User: The target is the sulfur carrier protein ThiS from Helicobacter.

Target sequence: MQVRLNGKNISTQTTTLLHLLQEYKIDTKSIAVAINLEVIKRDKWDTHSLKEGDTIECLTFLGGG

Starting antibody Fv: VH: QVQLVQSGAEVKKPGSSVKVSCKTSGGDFDDFVINWVRQAPGQGPEWMGRVFALFGTTNYAQKFQGRITITADKSTSTAYMELSSLTSEDTAIYYCARLYVRGRRRSLGYWGQGTLVTVSS VL: QSVLTQPPSASGTPGQRVTISCSGSSSNIGAYGVNWYQHLPGTAPKLLMSSNNYRPSGVPARFSGSKSGTSASLAISGLRSEDEADYYCASLEYRTLDWVFGGGTKLTVL

Predicted structure:
Amino acid sequence: MQVRLNGKNISTQTTTLLHLLQEYKIDTKSIAVAINLEVIKRDKWDTHSLKEGDTIECLTFLGGG
Amino acid sequence: QVQLVQSGAEVKKPGSSVKVSCKTSGGDFDDFVINWVRQAPGQGPEWMGRVFALFGTTNYAQKFQGRITITADKSTSTAYMELSSLTSEDTAIYYCARLYVRGRRRSLGYWGQGTLVTVSS
Amino acid sequence: QSVLTQPPSASGTPGQRVTISCSGSSSNIGAYGVNWYQHLPGTAPKLLMSSNNYRPSGVPARFSGSKSGTSASLAISGLRSEDEADYYCASLEYRTLDWVFGGGTKLTVL
Repeated sequence: MQVRLNGKNISTQTTTLLHLLQEYKIDTKSIAVAINLEVIKRDKWDTHSLKEGDTIECLTFLGGG
Repeated sequence: QVQLVQSGAEVKKPGSSVKVSCKTSGGDFDDFVINWVRQAPGQGPEWMGRVFALFGTTNYAQKFQGRITITADKSTSTAYMELSSLTSEDTAIYYCARLYVRGRRRSLGYWGQGTLVTVSS
Repeated sequence: QSVLTQPPSASGTPGQRVTISCSGSSSNIGAYGVNWYQHLPGTAPKLLMSSNNYRPSGVPARFSGSKSGTSASLAISGLRSEDEADYYCASLEYRTLDWVFGGGTKLTVL
């Protein structure tokens, strides 16, 4: 399936948000995740199904300072 | 009820910057996704970018990348949009709008009153 | 240029039905549907319809919307002088989730 993760188009065989984050070795310690502009609560990551064309943003403190 | 109140009109010279504020009330600011849209005379609206108030993460339209900075201040529940290197083509009414999400619906459901920015040479 | 295409103007007389069209593509209206905004200059834009045909609370029932493929339509039945305004369609763009807009339709009530 094709999704967009943090601005990059990617292909994945994973079907849940949590497995996708694990596949790409995303540090999940201090992040939130939005899919198609909706923030997905952390306790839902392991059951949230990915869909073709989803846009996934990892929301982090970007330390722009 | 969610309300967005923007700063007042500004007159700017070419080459300068403008920073427009968008003070929010009603609801939890951390849940807000504030979008910025402008409309120049005789033109349709143009999306500029957004900030997720949670952590301050931004997305910018490619056209404005490098000239735009959008920020969120949790302590005052206020979002800001700064546009630099202004030209007369940046003369427009600038709006902030809050994203509304329910199920599959996504819309800009709450809008500020608009801020006129005039760039005169 | 606006990403979505609308007629620049529309008109009708009180009591008539008017429609305003909006044309997009598979990467916007086809993927995400359409929203409609009513705008009276000097005021904030108002969300009129979302997700093609959902009417928010407080919007009169004489407003309705539809989508077919990559095109959409806003219909106003029982036209009233207070409906004279600018109308904009909007959608999200596939993958980037940028908002994209029509150029607007100025509705005149004669």

Expert: All structures and binding effects discussed here are computed, not measured.

User: Numbering each chain sequentially, what does heavy Arg50Tyr/heavy Leu99Ala/light Leu97Phe do?

Expert: It is predicted to strengthen binding and becomes the incumbent. Heavy Tyr50 replaces a charged side chain against target Leu37, plausibly a better match for that hydrophobic residue. Heavy Ala99 loses touch with Leu37, while light Phe97 keeps leucine's contacts with target Asn36, Leu37 and Thr55. The pose also shifts, moving heavy Phe52 from target Leu59 to Val39 and Glu57, so no single edit can take the credit.

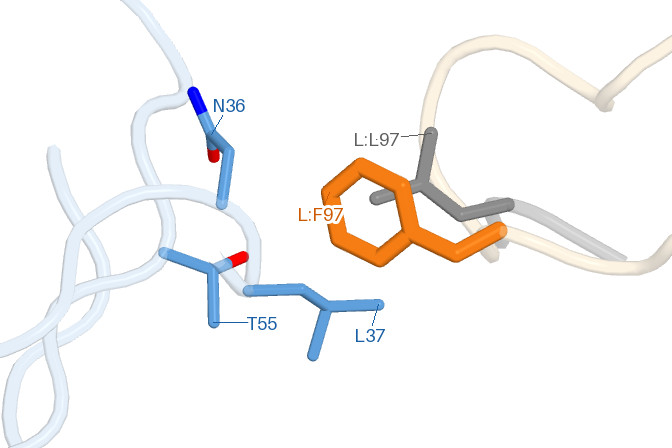
Light Leu97Phe near target Asn36, Leu37 and Thr55, with the old binder overlaid on the new pose (old side chain gray, new orange, target blue). Dashes in these pictures mark polar contacts in a single prediction; some don't hold up in repeat predictions, and the text doesn't count them.

User: What about heavy Asp31Tyr/Phe52Asn/Leu54Ile?

Expert: Predicted affinity decreases sharply, and the variant cannot be placed reliably. In the incumbent, heavy Phe52 in CDR-H2 covers target Ala34, Leu37, Val39 and Glu57, whereas heavy Asp31 only grazes Val39 and heavy Leu54 touches Ala32. Trading the ring for a small polar amide is the likeliest cause.

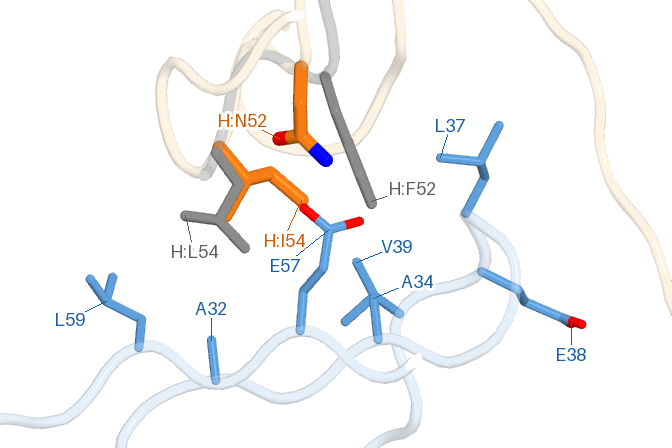
Heavy Phe52Asn/Leu54Ile overlaid on the earlier pose, near target Ala32, Ala34, Leu37 and Val39.

User: And heavy Leu54Asn/Gly103His/Arg106Ile?

Expert: This is computed to be very unfavorable, with no dependable pose. In CDR-H3, the incumbent's Gly103 backbone hydrogen-bonds to target Glu38, and Arg106 to the target Asn36 backbone. Isoleucine's side chain cannot supply that second bond, and asparagine makes heavy Leu54's contact with target Ala32 polar. Either could contribute.

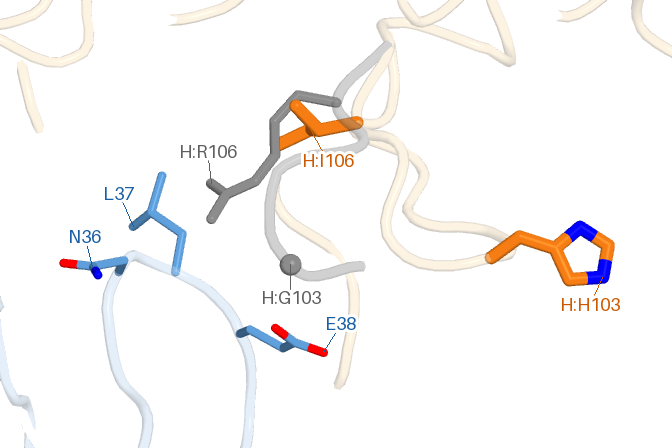
Heavy Arg106Ile/Gly103His overlaid on the earlier pose, near target Asn36, Leu37 and Glu38.

User: How does heavy Phe52Leu/heavy Gly103Asp/light Phe97Leu fare?

Expert: Predicted affinity is far lower, and the binding mode is uncertain. Both rings that touch target Leu37 from these positions shrink to leucine. Heavy Asp103 also brings a negative charge to where glycine bonded with target Glu38, which may cause repulsion.

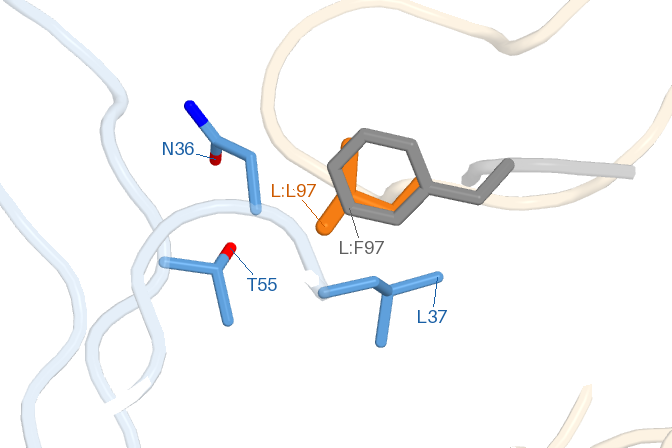
Light Phe97Leu with target Asn36, Leu37 and Thr55.

User: What happens with heavy Phe52Ser/Arg102Glu/Arg106Gln?

Expert: It is predicted to weaken binding greatly, leaving no trustworthy pose. Serine is too small to cover the patch under heavy Phe52. Heavy Arg102, which brushed target Glu38, now shares its charge, and glutamine may not reproduce heavy Arg106's bond to the target Asn36 backbone.

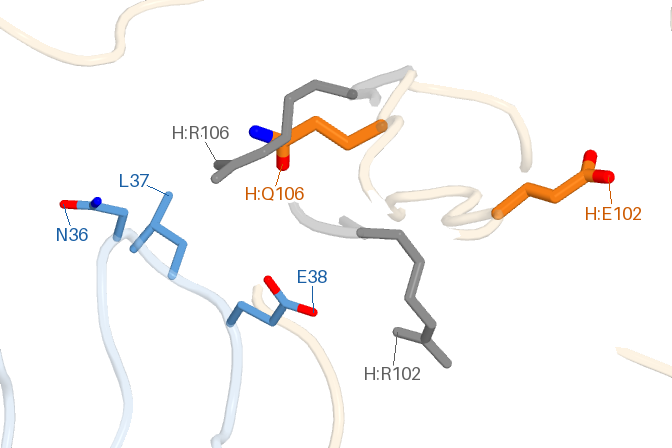
Heavy Arg106Gln/Arg102Glu overlaid on the earlier pose, near target Asn36, Leu37 and Glu38.

User: And heavy Phe52His/Phe55Ser/Thr57Ser?

Expert: These edits are predicted to be very harmful, and no clear pose emerges. The incumbent's heavy Phe55 lies across two target strands, Ala32 to Ala34 and Glu57 to Leu59, while heavy Thr57 hydrogen-bonds to target Glu57. Making both CDR-H2 phenylalanines smaller and more polar probably strips away much of the hydrophobic contact.

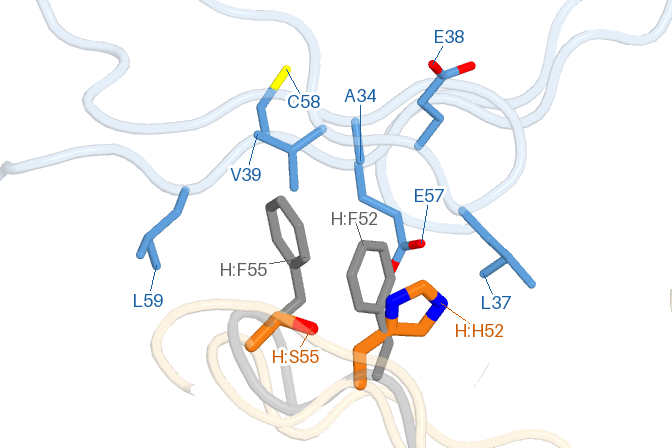
Heavy Phe55Ser/Phe52His overlaid on the earlier pose, near target Ala34, Leu37, Glu57 and Leu59.

User: What of heavy Phe52Ala/Phe55Trp/Thr57Lys?

Expert: Predicted affinity decreases steeply, without a reliable pose. Tryptophan keeps an aromatic group for the target strands, and lysine could in principle pair with target Glu57, but together they do not offset removing the heavy Phe52 ring. Their bulk may itself be a problem.

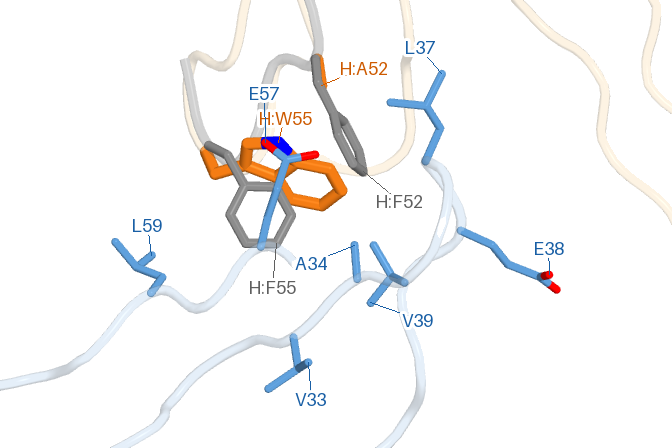
Heavy Phe55Trp/Phe52Ala overlaid on the earlier pose, near target Ala34, Leu37, Val39 and Leu59.

User: What does heavy Ala99Leu/Arg106His do?

Expert: Predicted affinity increases, making this the incumbent. Restored heavy Leu99 reaches target Leu37, which alanine did not, and heavy His106 retains the hydrogen bond to the target Asn36 backbone. Heavy Asp31 and Leu54 also settle against target Val39, and heavy Arg104 bonds to the target Glu52 backbone. Fuller burial of Leu37 is a plausible explanation, though the edits are not separated.

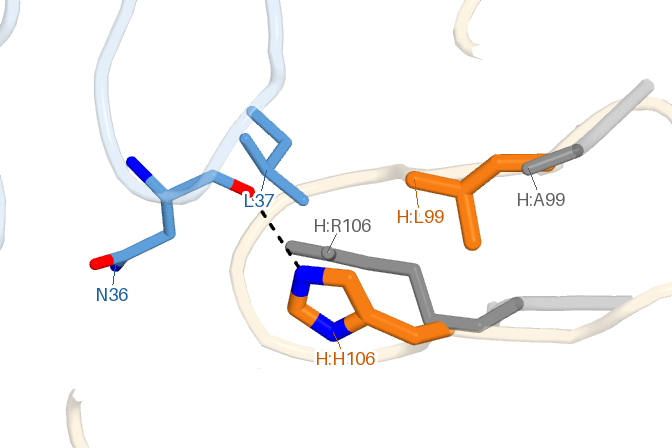
Heavy Arg106His/Ala99Leu with target Asn36 and Leu37.

User: And heavy Val101Thr/heavy Arg102Ser/light Phe97Leu?

Expert: The variant is predicted to weaken binding. Heavy Thr101 keeps valine's contact with target Glu38 and adds Leu37, heavy Ser102 skims Glu38 as arginine did, and light Leu97 meets the same target residues as phenylalanine. The contacts do not explain the decline.

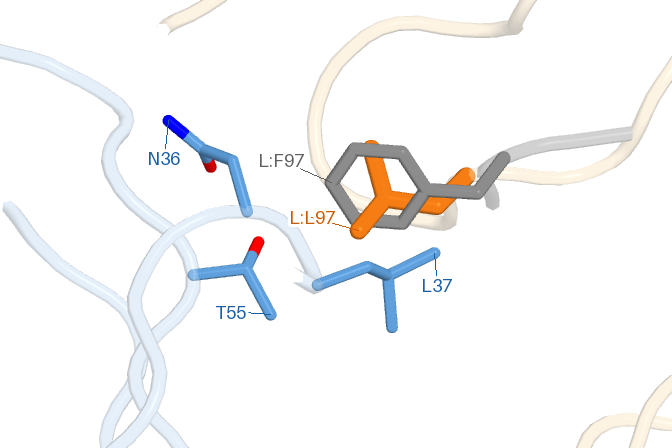
Light Phe97Leu beside target Asn36, Leu37 and Thr55.

User: How about heavy Ala53Pro/heavy Gly103Asn/light Phe97Leu?

Expert: This is computed to be favorable and becomes the incumbent. Heavy position 53 has no steady target contact before or after. Heavy Asn103 gives up glycine's backbone bond to target Glu38, and light Leu97 stays against target Asn36, Leu37 and Thr55. Heavy Val101, however, now rests on target Val39 and forms a backbone-to-backbone hydrogen bond with it, while heavy Asp31 and Phe52 leave that residue. Proline and asparagine both restrict the backbone more than their predecessors, so the gain may come from loop shape.

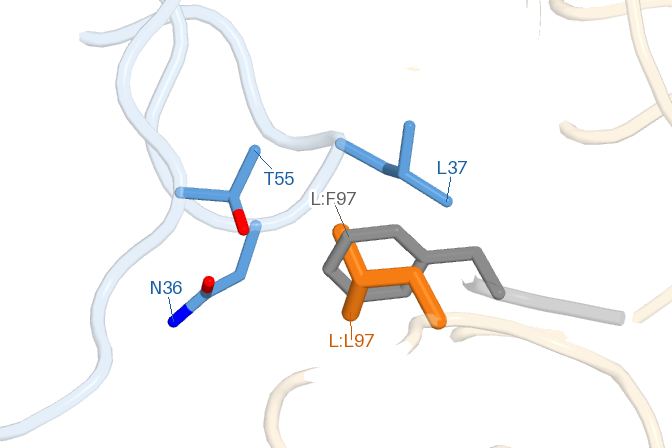
Light Phe97Leu against target Asn36, Leu37 and Thr55.

User: What follows from heavy Phe52Leu/Arg104Lys?

Expert: Predicted affinity is lower. Heavy Lys104 stays against target Glu38 and gains a salt bridge, but heavy Leu52 only grazes target Leu37 and Glu57, where phenylalanine sat on Ala34 and Leu37. Heavy Thr57 loses its bond to target Glu57, and heavy Leu99 leaves Leu37. The looser fit appears to outweigh the new charge pair.

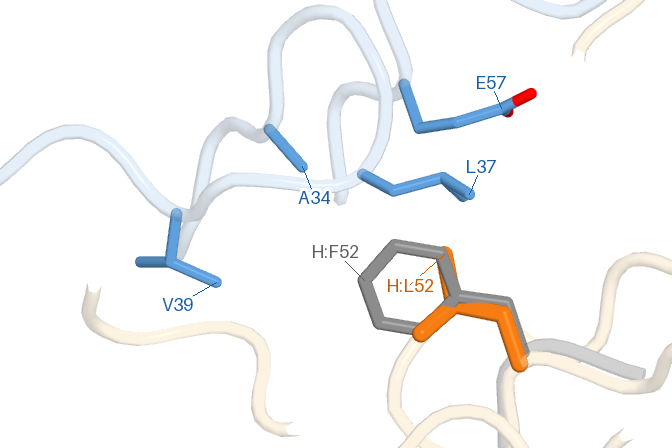
Heavy Phe52Leu with target Ala34, Leu37, Val39 and Glu57.

User: And heavy Leu99Pro/heavy Arg104Lys/light Tyr94Gly?

Expert: They are predicted to be very harmful. Heavy Pro99 loses leucine's contact with target Leu37, and light Gly94 loses tyrosine's hydrogen bond to the target Glu52 backbone. Heavy Lys104 still touches target Glu38, but heavy Val101 and Arg102 come away from target Val39, perhaps because proline reshapes CDR-H3.

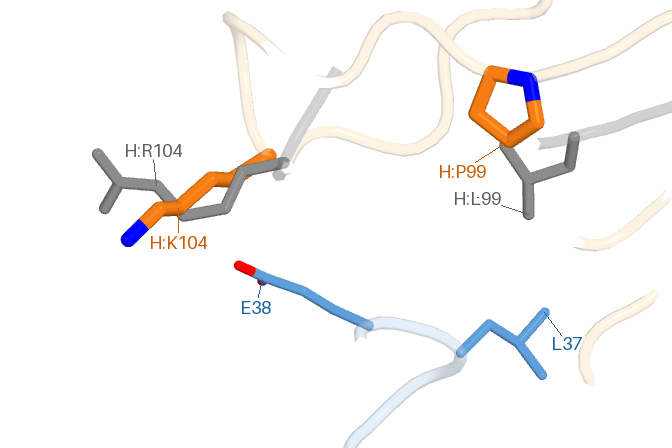
Heavy Arg104Lys/Leu99Pro with target Leu37 and Glu38.

User: What about heavy Phe55Ser/heavy Val101Met/light Tyr94Phe?

Expert: Predicted affinity is much lower, and the complex has no convincing pose. Heavy Phe52 is intact this time, so the failure hints that heavy Phe55's coverage of the target strands matters too. However, light Phe94 also lacks the hydroxyl for bonding to target Glu52, and heavy Met101 may fit Val39 poorly.

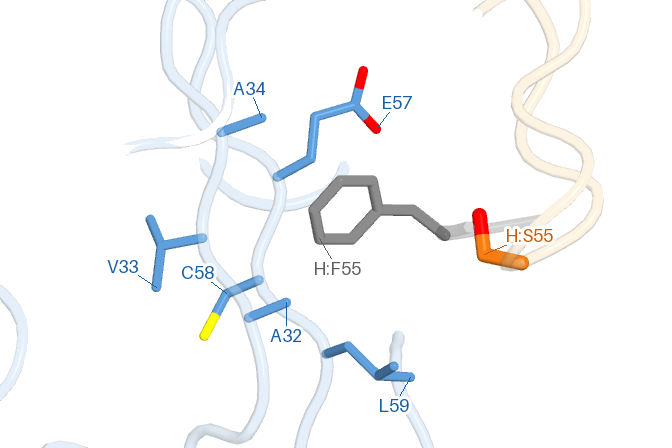
Heavy Phe55Ser overlaid on the earlier pose, near target Ala32 to Ala34 and Glu57 to Leu59.

User: How does heavy Val101Thr/Arg102Ser do by itself?

Expert: It is predicted to be harmless, with no clear gain, so the incumbent stays. Both positions move from target Val39 toward Glu38, losing heavy Val101's backbone bond. Heavy Phe52 regains target Val39 and the heavy Asn103 backbone bonds to target Glu38, which may compensate. The Val101 bond therefore looks replaceable.

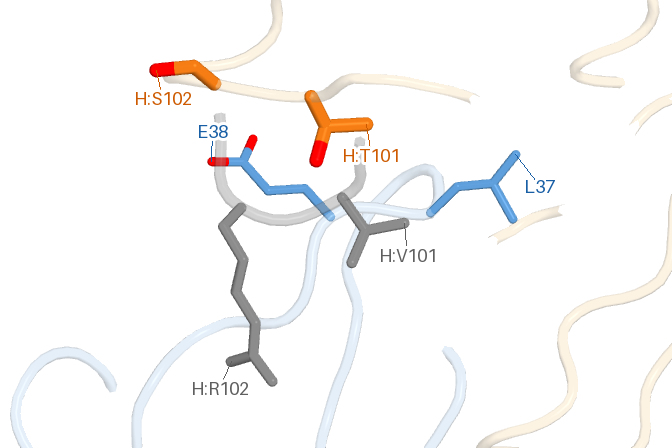
Heavy Val101Thr/Arg102Ser near target Leu37 and Glu38, with the old binder overlaid on the new pose.

User: And heavy Tyr50Phe/heavy Arg102Tyr/light Leu97Arg?

Expert: This is computed to be strongly unfavorable. Heavy Phe50 still meets target Leu37, but light Arg97 abandons target Asn36 and Leu37 and just brushes Thr55. Heavy Tyr102 loses arginine's contact with target Val39, as does neighboring Val101. A charged side chain probably suits the space beside Leu37 poorly, though the other edits may contribute.

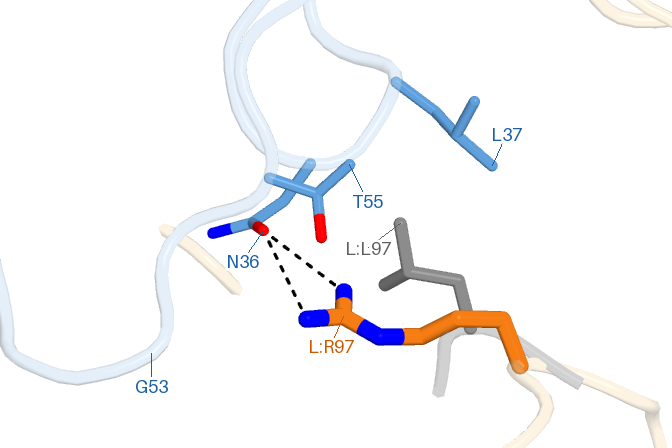
Light Leu97Arg with target Asn36, Leu37, Gly53 and Thr55.

User: What does heavy Leu99Tyr/Arg102Glu do?

Expert: It is predicted to weaken binding greatly. Heavy Tyr99 keeps target Leu37 and adds a hydrogen bond to the Asn36 backbone, yet heavy Glu102 has no steady contact, heavy Val101 leaves target Val39, and heavy Arg104 leaves Glu38. Since serine at heavy 102 was tolerated, repulsion from target Glu38 or crowding by tyrosine seems likelier than simply missing the arginine.

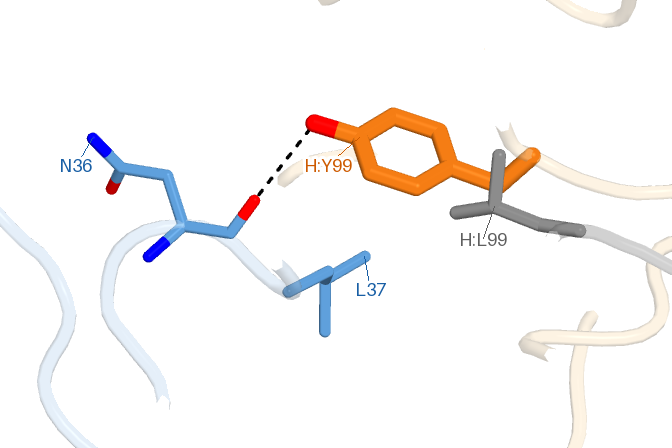
Heavy Leu99Tyr with target Asn36 and Leu37.

User: And heavy Tyr50Phe/heavy Asn103Ser/light Leu97Phe?

Expert: Predicted affinity decreases sharply, and the antibody adopts a different pose. Heavy Phe50 moves from target Leu37 to Val39, heavy Ser103 grazes Leu62 instead of Glu38, and light Phe97 lands on target Ile31, Ala32, Lys41, Arg42 and Trp45. Earlier incumbents accommodated light Phe97, so the lost heavy Tyr50 hydroxyl or the CDR-H3 edit may be responsible. The contacts cannot say which.

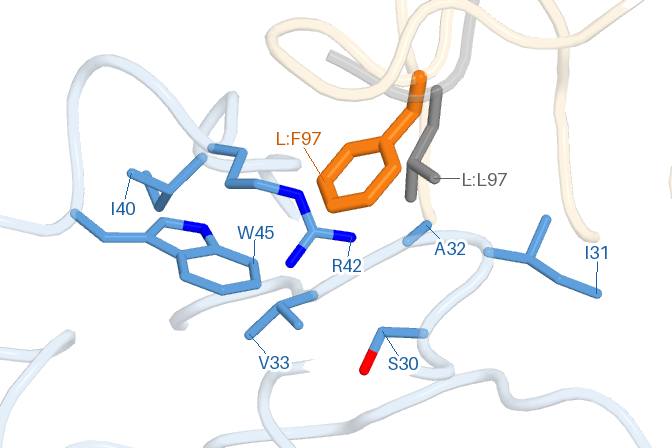
Light Leu97Phe near target Ile31, Ala32, Arg42 and Trp45, with the old binder overlaid on the new pose.

User: What about heavy His106Arg/light Arg95Tyr?

Expert: Predicted affinity is essentially unchanged, and the incumbent stays. Heavy Arg106 bonds to the target Asn36 backbone just as histidine does. Light Tyr95 keeps target Gly53, drops Glu52, and switches its backbone bond from Thr55 to Arg4, while light Tyr94 gains a bond to target Asp54. These exchanges seem to balance.

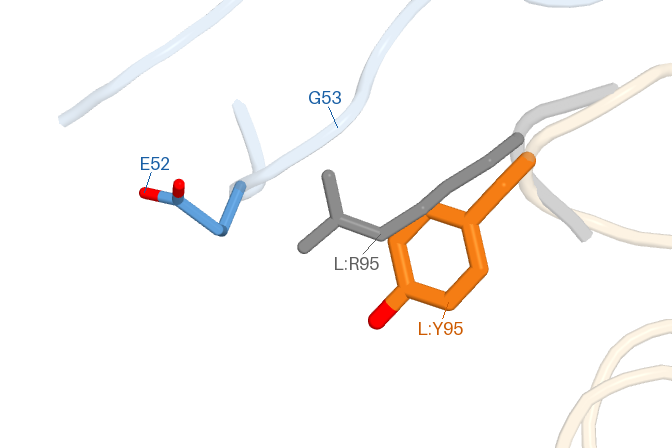
Light Arg95Tyr with target Glu52 and Gly53.

User: Which design is best overall, and what does this target want?

Expert: The best is the incumbent formed by heavy Ala53Pro/heavy Gly103Asn/light Phe97Leu. It differs from the start by heavy Arg50Tyr/Ala53Pro/Gly103Asn/Arg106His, with far higher predicted affinity and a confidently modelled interface.

Final sequence: VH: QVQLVQSGAEVKKPGSSVKVSCKTSGGDFDDFVINWVRQAPGQGPEWMGYVFPLFGTTNYAQKFQGRITITADKSTSTAYMELSSLTSEDTAIYYCARLYVRNRRHSLGYWGQGTLVTVSS VL: QSVLTQPPSASGTPGQRVTISCSGSSSNIGAYGVNWYQHLPGTAPKLLMSSNNYRPSGVPARFSGSKSGTSASLAISGLRSEDEADYYCASLEYRTLDWVFGGGTKLTVL

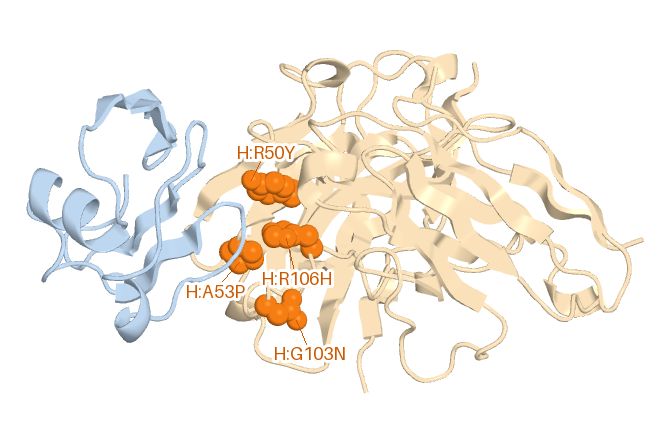
The whole final complex, with the target pale blue, the binder pale orange and side chains that differ from the start as orange spheres.

The predictions favor enclosing target Leu37 with aromatic and aliphatic side chains: heavy Tyr50, Phe52 and Leu99, and light Leu92 and Leu97. They also favor heavy Phe55 across the target strands, with heavy Thr57 hydrogen-bonding to target Glu57. Every variant replacing heavy Phe52 or Phe55 has lower predicted affinity, although each carries other edits.

Around this core, they favor a hydrogen-bond donor at heavy 106, histidine or arginine, for the target Asn36 backbone, and light Tyr94 near target Glu52. Heavy Pro53 and Asn103 may help indirectly, while heavy 101 and 102 and light 95 allow some variation.

The predictions argue against shrinking the CDR-H2 rings, acidic residues at heavy 102 or 103 near target Glu38, proline at heavy 99, and arginine at light 97. An added salt bridge or hydrogen bond does not raise predicted affinity in variants that loosen the surrounding fit.